# Swapping residues in a nanobody against a pyridoxamine 5'-phosphate oxidase domain

The starting nanobody covers a patch of strands and loops flanked by helices rich in leucine and methionine, with several arginines nearby. The target is a pyridoxamine 5'-phosphate oxidase N-terminal domain-containing protein from Chloroflexota. All structures and outcomes here are computed, and none has been tested by experiment.

Target: MEITASQRSFLSKVHFAVVSTIASDGMPHQTVMWYMLDGDKLLLSTPNGSLKHKHLKRDDRISVCVEKGYAYVTLTGRVTLNEQPTSARADYDRLGKRYRGTFNPFMILGFMLRGLTSRLKRRLSGAPEPKADTNRMQDMLSRERVTLHMQIEKVHSNSLD

Starting binder: QVQLVESGGGLVQAGGSLRLSCAASGFTFSTASVAWYRQAPGKEREWVAAISSSGSTIRYADSVKGRFTISRDNAKNTVYLQMNSLKPEDTAVYYCNVLDEVDFGDWDNYWGQGTQVTVSA

Here is the predicted structure of the unmutated complex.
Amino acid sequence: MEITASQRSFLSKVHFAVVSTIASDGMPHQTVMWYMLDGDKLLLSTPNGSLKHKHLKRDDRISVCVEKGYAYVTLTGRVTLNEQPTSARADYDRLGKRYRGTFNPFMILGFMLRGLTSRLKRRLSGAPEPKADTNRMQDMLSRERVTLHMQIEKVHSNSLD
Amino acid sequence: QVQLVESGGGLVQAGGSLRLSCAASGFTFSTASVAWYRQAPGKEREWVAAISSSGSTIRYADSVKGRFTISRDNAKNTVYLQMNSLKPEDTAVYYCNVLDEVDFGDWDNYWGQGTQVTVSA
Repeated sequence: MEITASQRSFLSKVHFAVVSTIASDGMPHQTVMWYMLDGDKLLLSTPNGSLKHKHLKRDDRISVCVEKGYAYVTLTGRVTLNEQPTSARADYDRLGKRYRGTFNPFMILGFMLRGLTSRLKRRLSGAPEPKADTNRMQDMLSRERVTLHMQIEKVHSNSLD
Repeated sequence: QVQLVESGGGLVQAGGSLRLSCAASGFTFSTASVAWYRQAPGKEREWVAAISSSGSTIRYADSVKGRFTISRDNAKNTVYLQMNSLKPEDTAVYYCNVLDEVDFGDWDNYWGQGTQVTVSA
């Protein structure tokens, strides 16, 4: 279905997206990502070899929720992966300009480090470190990007204004 | 082929200095946000210094402010941690890793071997 003007206005503002992909055991895998609306598609970026990249290669279904308090837009659909390094890097840079144009870079770094501190503390709960997947680690360290082109199939929203 | 390697650790007396290196090979490091971390035996891993993807923004943990300096040399594809006025409490294995501001969830699960820093009283 088509995106309404109200939904487009909400999505055009800089929010954070909760993004769900399908893990190998069928469970949703959710993380927070940057996004942008690109025509009638949603555009996101993930490192080559990330868990999301692997999930979407197997099962292209995706669900996205963008919220601000009680206002939200939920989108479901399917992803076409762009693995072309130059164009995927350009998309990564477009996302960067959008979010760094709205948030102070000092605050962005601080926010990431605060979230990371919480994650590092959880690792001392006695859980063993996962064994590294050498190929995945090398892909992620290459800093090559993959663009997620989300074809939007369903949109639901509430309390947008 | 793609590697991120920590080096420069060693044994040093309290009050001494060390410079750690975080070298990348097989990829361009110059646009990556990078953090240094440390983990002492029996303690949680903690971040100590970070430098943004643009290079314009730097943060330090309170415990190292004024003593440690993070920097980068794009020609050598390397990020450094200059550690001065070292204390026995700085004894730990030190690690570097990249930060992905765009997709927060998938970066932190993979750690190298690190480089040991030992500060004697």

Numbering runs sequentially along each chain, not by an antibody scheme. Each design is compared with the parent, the best design so far. Swapped residues are the binder's, and the partners they touch are the target's.

## V102F

Val102 in CDR3 pairs its backbone with Trp34 and touches Ser45 and Tyr92. Does V102F enhance binding?

Result: Yes, predicted binding improves, making this the parent. Phe102 keeps those contacts and adds Leu95, Gly96 and Arg145, probably filling a largely hydrophobic pocket more fully.

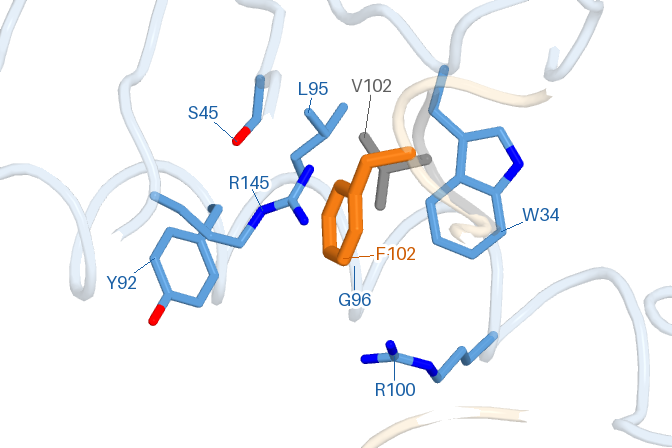
V102F near target Trp34, Tyr92 and Leu95, with the old side chain gray, the new one orange and target residues blue. Dashes in these pictures mark polar contacts in a single prediction; the text goes by what most predictions agree on, which may be fewer bonds.

## F27R+F104L

Phe27 in CDR1 rests on Leu141, while Phe104 in CDR3 touches Val32 and Met112. Is F27R+F104L a poorer binder?

Result: Yes, it is predicted to be poorer. The pose shifts, Arg27 meets Ser142, and Leu104 loses Met112. Either swap could be responsible.

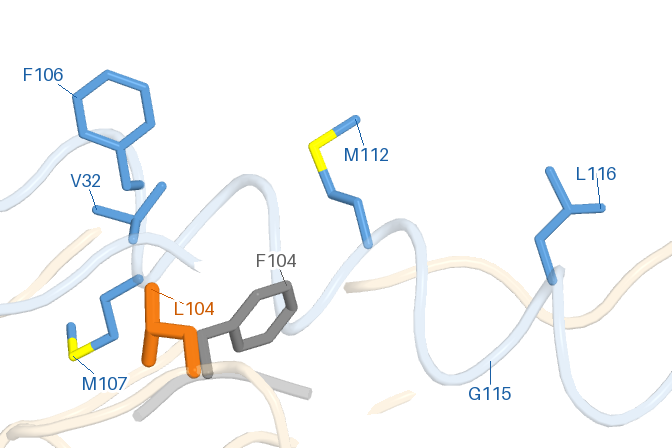
F104L near target Val32 and Met112.

## F27R

Would F27R alone, replacing the ring that lies on Leu141, make the binder better?

Result: Probably not; it looks unchanged, and the parent stays. Arg27 touches Glu144 instead. This points to F104L as the likelier cause of the previous decline.

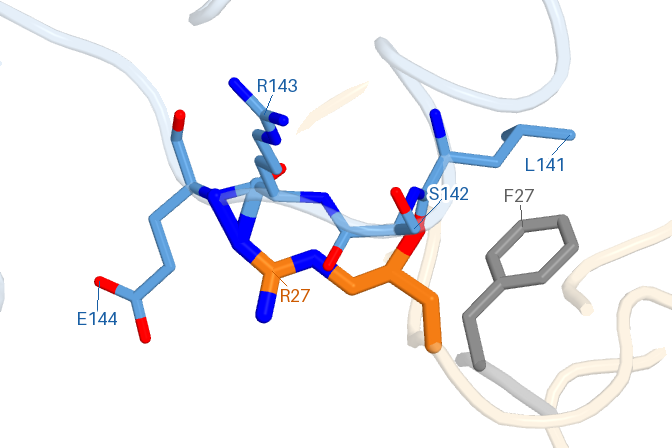
F27R near target Leu141 and Glu144.

## S52T+D106A

Ser52 in CDR2 grazes Leu109, and Asp106 in CDR3 hydrogen-bonds to His29 and Ser50. What does S52T+D106A do to binding?

Result: Predicted binding strengthens, and both swaps carry forward. Thr52 still only grazes Leu109, while Ala106 and binder Trp107 settle against Pro47. A small, uncharged residue may suit that spot, though neither swap is tried alone.

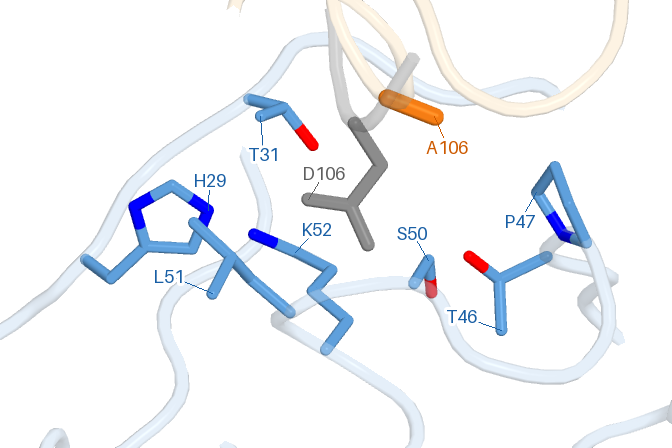
D106A near target His29, Pro47 and Ser50.

## F27R

Phe27 still lies on Leu141. What outcome is expected from F27R in this parent?

Result: Binding likely improves, and Arg27 is kept. The pose shifts, bringing Arg27 to Ser50, binder Thr28 and Ser30 to target Glu144, and binder Thr31 to target Tyr92. The swap's value apparently depends on the surrounding sequence and pose.

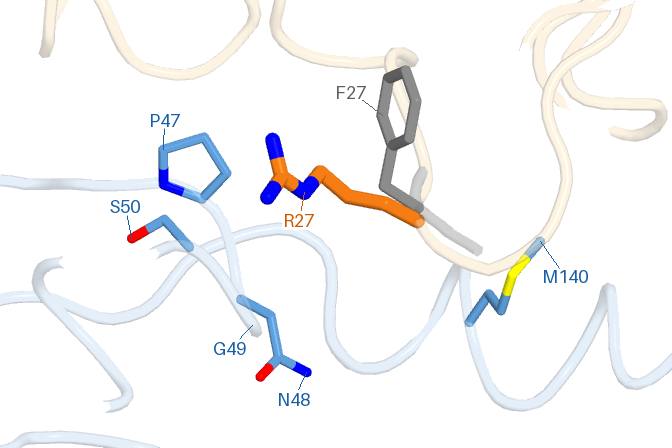
F27R near target Gly49 and Ser50, with the old binder laid onto the new pose.

## S30Y+R59A

Ser30 in CDR1 hydrogen-bonds to Glu144. Arg59 in CDR2 bonds to the Phe106 backbone and lies along Leu109, Gly110 and Leu113. Does S30Y+R59A enhance binding?

Result: No, predicted binding falls. In a shifted pose, Tyr30 touches Met140 and bonds to Glu144 through the backbone, while Ala59 meets only Leu124. Losing arginine's grip on the helix is a plausible but unisolated cause.

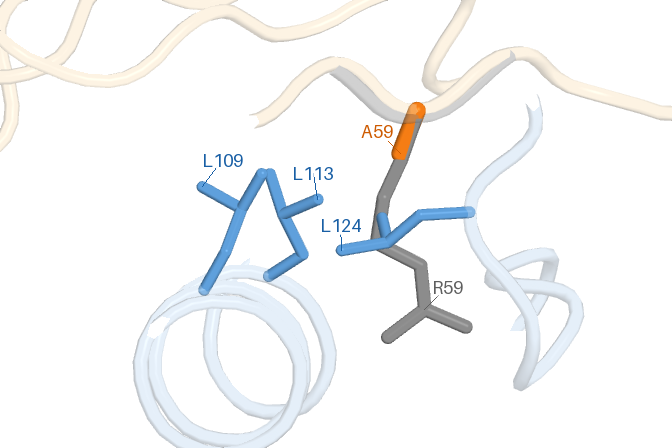
R59A near target Leu109, Leu113 and Leu124, with the old binder laid onto the new pose.

## N97Y

Asn97 in CDR3 touches Leu116 and hydrogen-bonds to Arg119. Is the N97Y design a poorer binder?

Result: No, it is modelled as equivalent, and the parent stands. Tyr97 keeps Leu116 and trades the hydrogen bond for contact with Met112, perhaps an even exchange.

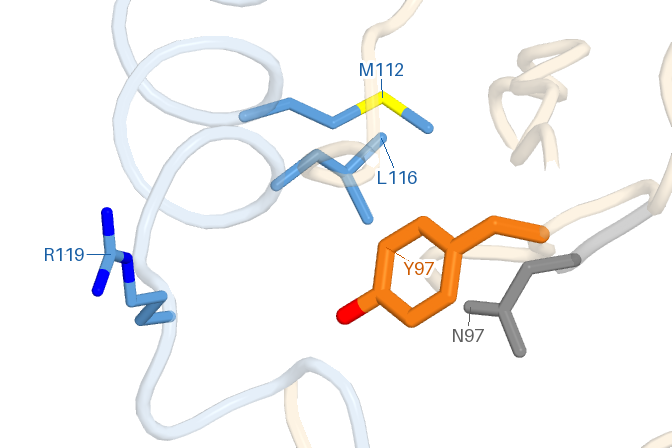
N97Y near target Met112, Leu116 and Arg119.

## F102L

Phe102 contacts Trp34, Ser45, Tyr92, Leu95, Gly96 and Arg145. Would F102L make the binder better?

Result: Probably, yes, and it becomes the parent. Leu102 keeps Trp34, Tyr92 and Leu95. Binder Thr31 and Ser53 gain hydrogen bonds to Tyr92, and Arg27 gains one to the Gly49 backbone. Leucine may fill the pocket better than valine while letting neighboring loops settle better than phenylalanine does.

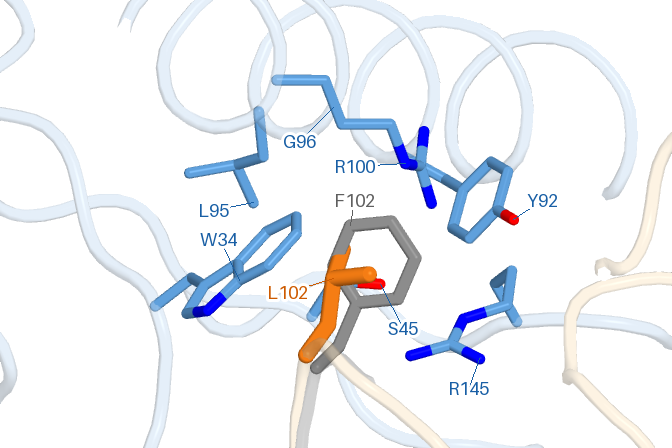
F102L near target Trp34, Tyr92 and Leu95.

## R27Q+N109W

Arg27 holds Gly49 and Ser50, and Asn109 in CDR3 touches Arg122. What consequence does R27Q+N109W have?

Result: Predicted binding becomes much weaker. The binder moves, leaving Gln27 just brushing Edge residue Glu144 and Trp109 against Leu51. This design cannot separate the two swaps.

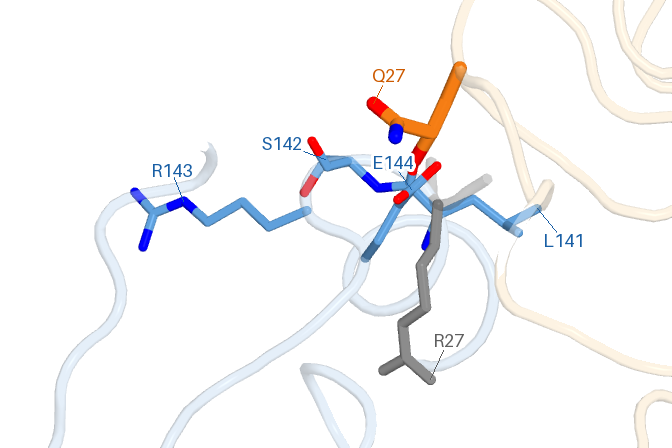
R27Q near target Glu144, with the old binder laid onto the new pose.

## A106Y

Ala106 sits against Pro47. How is A106Y expected to compare with the parent?

Result: It is likely much impaired, and no reliable complex emerges. There may be too little room beside Pro47 for a ring.

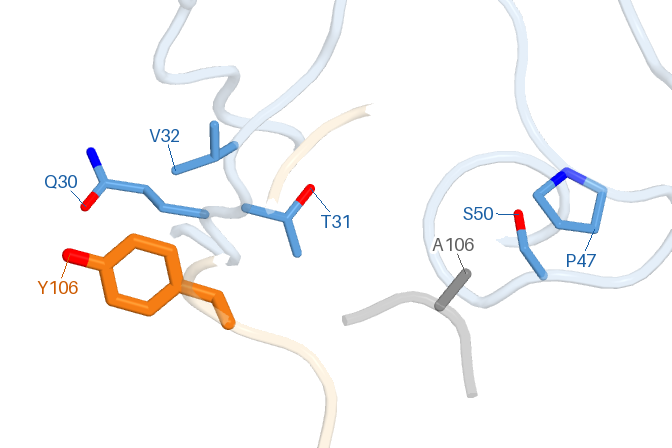
A106Y near target Pro47 and Ser50, with the variant laid onto the parent's pose.

## S33E

Ser33 in CDR1 lightly touches Leu109. Does S33E enhance binding?

Result: No, predicted binding drops sharply. The pose changes, Glu33 scarcely reaches Met112, and binder Arg27 loses Gly49 and Ser50. A charge probably sits badly beside this hydrophobic helix.

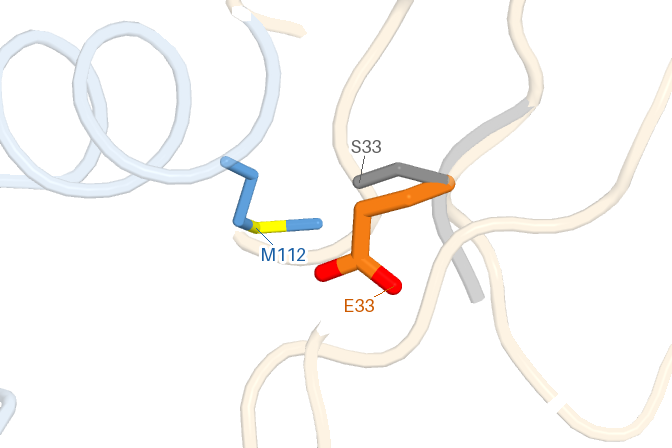
S33E near target Met112, with the old binder laid onto the new pose.

## T31N+E101Y

Binder Thr31 in CDR1 hydrogen-bonds to Tyr92 and Arg145. Glu101 in CDR3 touches Trp34 and Met112 and forms a salt bridge with Arg100. Is T31N+E101Y a poorer binder?

Result: Yes, far poorer by prediction, with no trustworthy placement. Both swaps alter polar anchors, so either could be the cause.

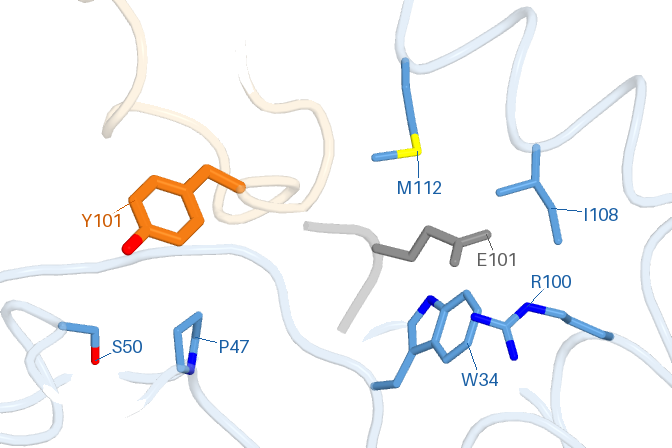
E101Y near target Trp34, Arg100 and Met112, with the variant laid onto the parent's pose.

## L99Y

Leu99 in CDR3 nestles against Met112 and Leu116. Would L99Y make the binder better?

Result: Probably not; it looks far worse. Tyr99 keeps both partners, but the pose shifts and binder Arg27 loses its hold. The local contacts do not explain this, though extra bulk may displace the binder.

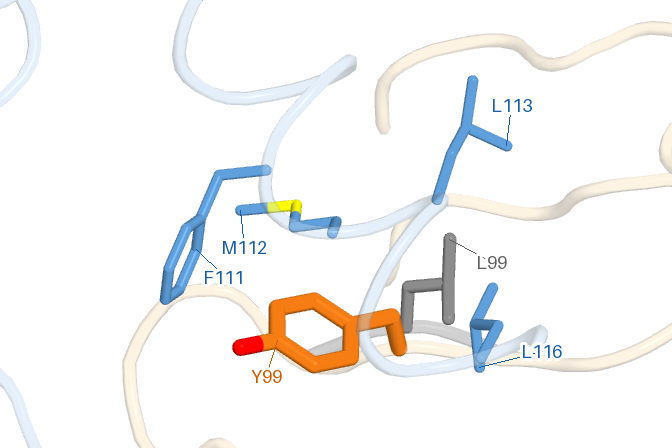
L99Y near target Met112 and Leu116.

## N109W

Asn109 lies against Arg122. What consequence does N109W have on its own?

Result: Predicted binding becomes much weaker, and the docking is uncertain. Tryptophan may be too large here. This swap could account for the R27Q+N109W outcome, leaving the effect of R27Q unknown.

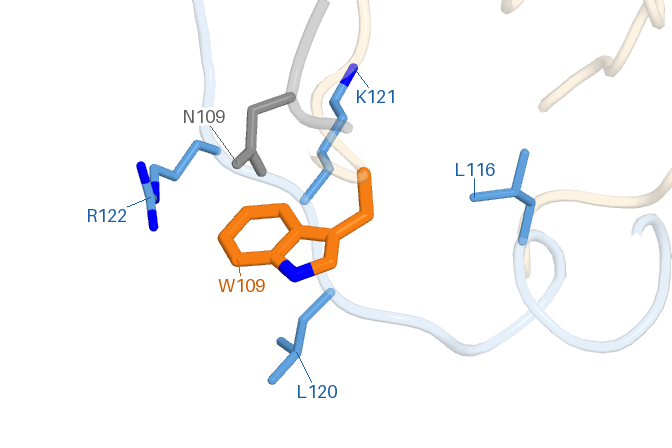
N109W near target Lys121 and Arg122, with the variant laid onto the parent's pose.

## N97S

Asn97 now only skims Leu116. What is the expected outcome of N97S?

Result: Binding is likely comparable, so the parent remains. Ser97 rests on Leu116. With tyrosine also neutral earlier, this position seems tolerant.

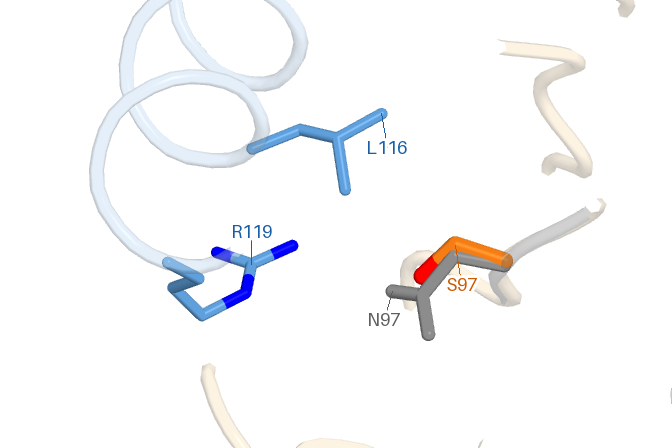
N97S near target Leu116 and Arg119.

## E101Y+F104W

Glu101 pairs with Arg100, while Phe104 touches Met112 and bonds to the Val32 backbone. Does E101Y+F104W enhance binding?

Result: No, predicted binding falls steeply, without a dependable pose. Both designs containing E101Y fare badly, hinting that the salt bridge matters, but each includes a second swap.

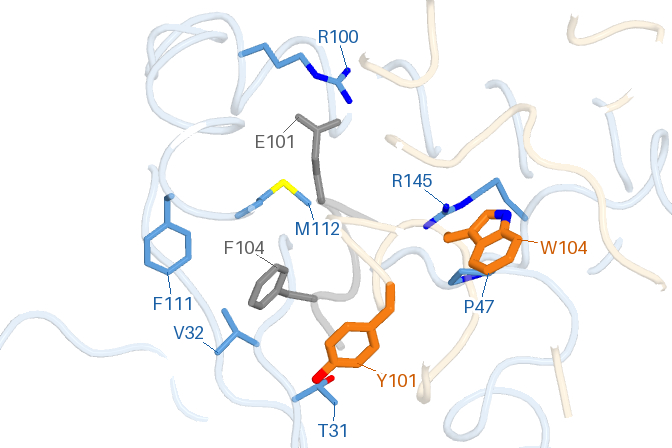
E101Y+F104W near target Val32, Arg100 and Met112, with the variant laid onto the parent's pose.

## D100N+D103R

In CDR3, Asp100 forms a salt bridge with Arg145, and Asp103 hydrogen-bonds to target Thr31 and Thr46. Is D100N+D103R a poorer binder?

Result: Yes, it is computed to be far poorer, with no convincing arrangement. Neutralizing one acid and reversing the other probably disrupts these polar pairings, though their separate effects are unknown.

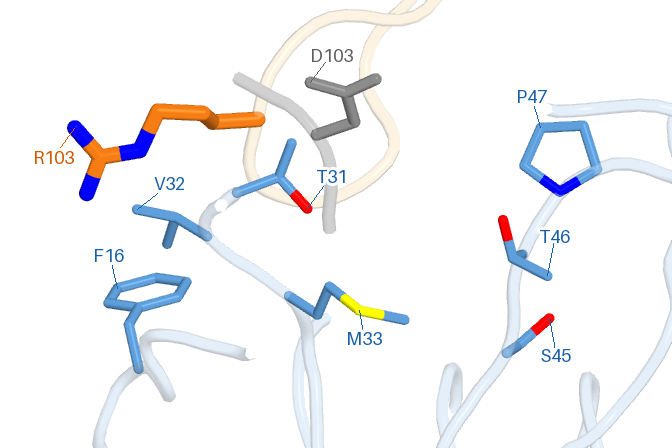
D103R near target Thr31, Met33 and Thr46, with the variant laid onto the parent's pose.

## F27R+S52T+V102L+D106A

The best design carries these four changes from the start. Its interface is confidently modelled, and its predicted binding is far better.

Final binder: QVQLVESGGGLVQAGGSLRLSCAASGRTFSTASVAWYRQAPGKEREWVAAITSSGSTIRYADSVKGRFTISRDNAKNTVYLQMNSLKPEDTAVYYCNVLDELDFGAWDNYWGQGTQVTVSA

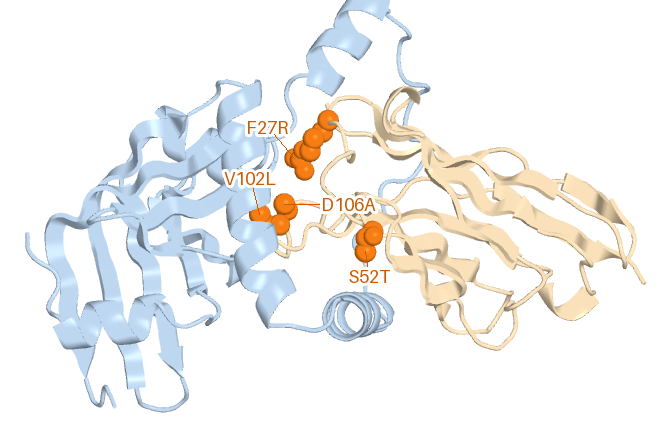
The final complex, with the target pale blue, the binder pale orange and the changed side chains as orange spheres.

## What does this target want from a binder?

The predictions favor a CDR3 whose backbone pairs with target Val32 and Trp34, with a medium-sized hydrophobic side chain at binder position 102 against target Trp34, Tyr92 and Leu95. They support keeping binder Leu99 and Phe104 against target Met112, and a small residue at binder position 106 beside target Pro47.

The favored designs also retain three acids: binder Asp100 for target Arg145, Glu101 for target Arg100, and Asp103 for target Thr31 and Thr46. Around them, binder Arg27 reaches target Gly49 in the final pose, binder Thr31 bonds to target Tyr92, and binder Arg59 holds target Phe106. Support for the acids, Thr31, Arg59 and Phe104 comes only from paired swaps.

Binder position 97 looks permissive. The predictions argue against large aromatics at binder positions 99, 106 and 109, and against a negative charge at binder position 33.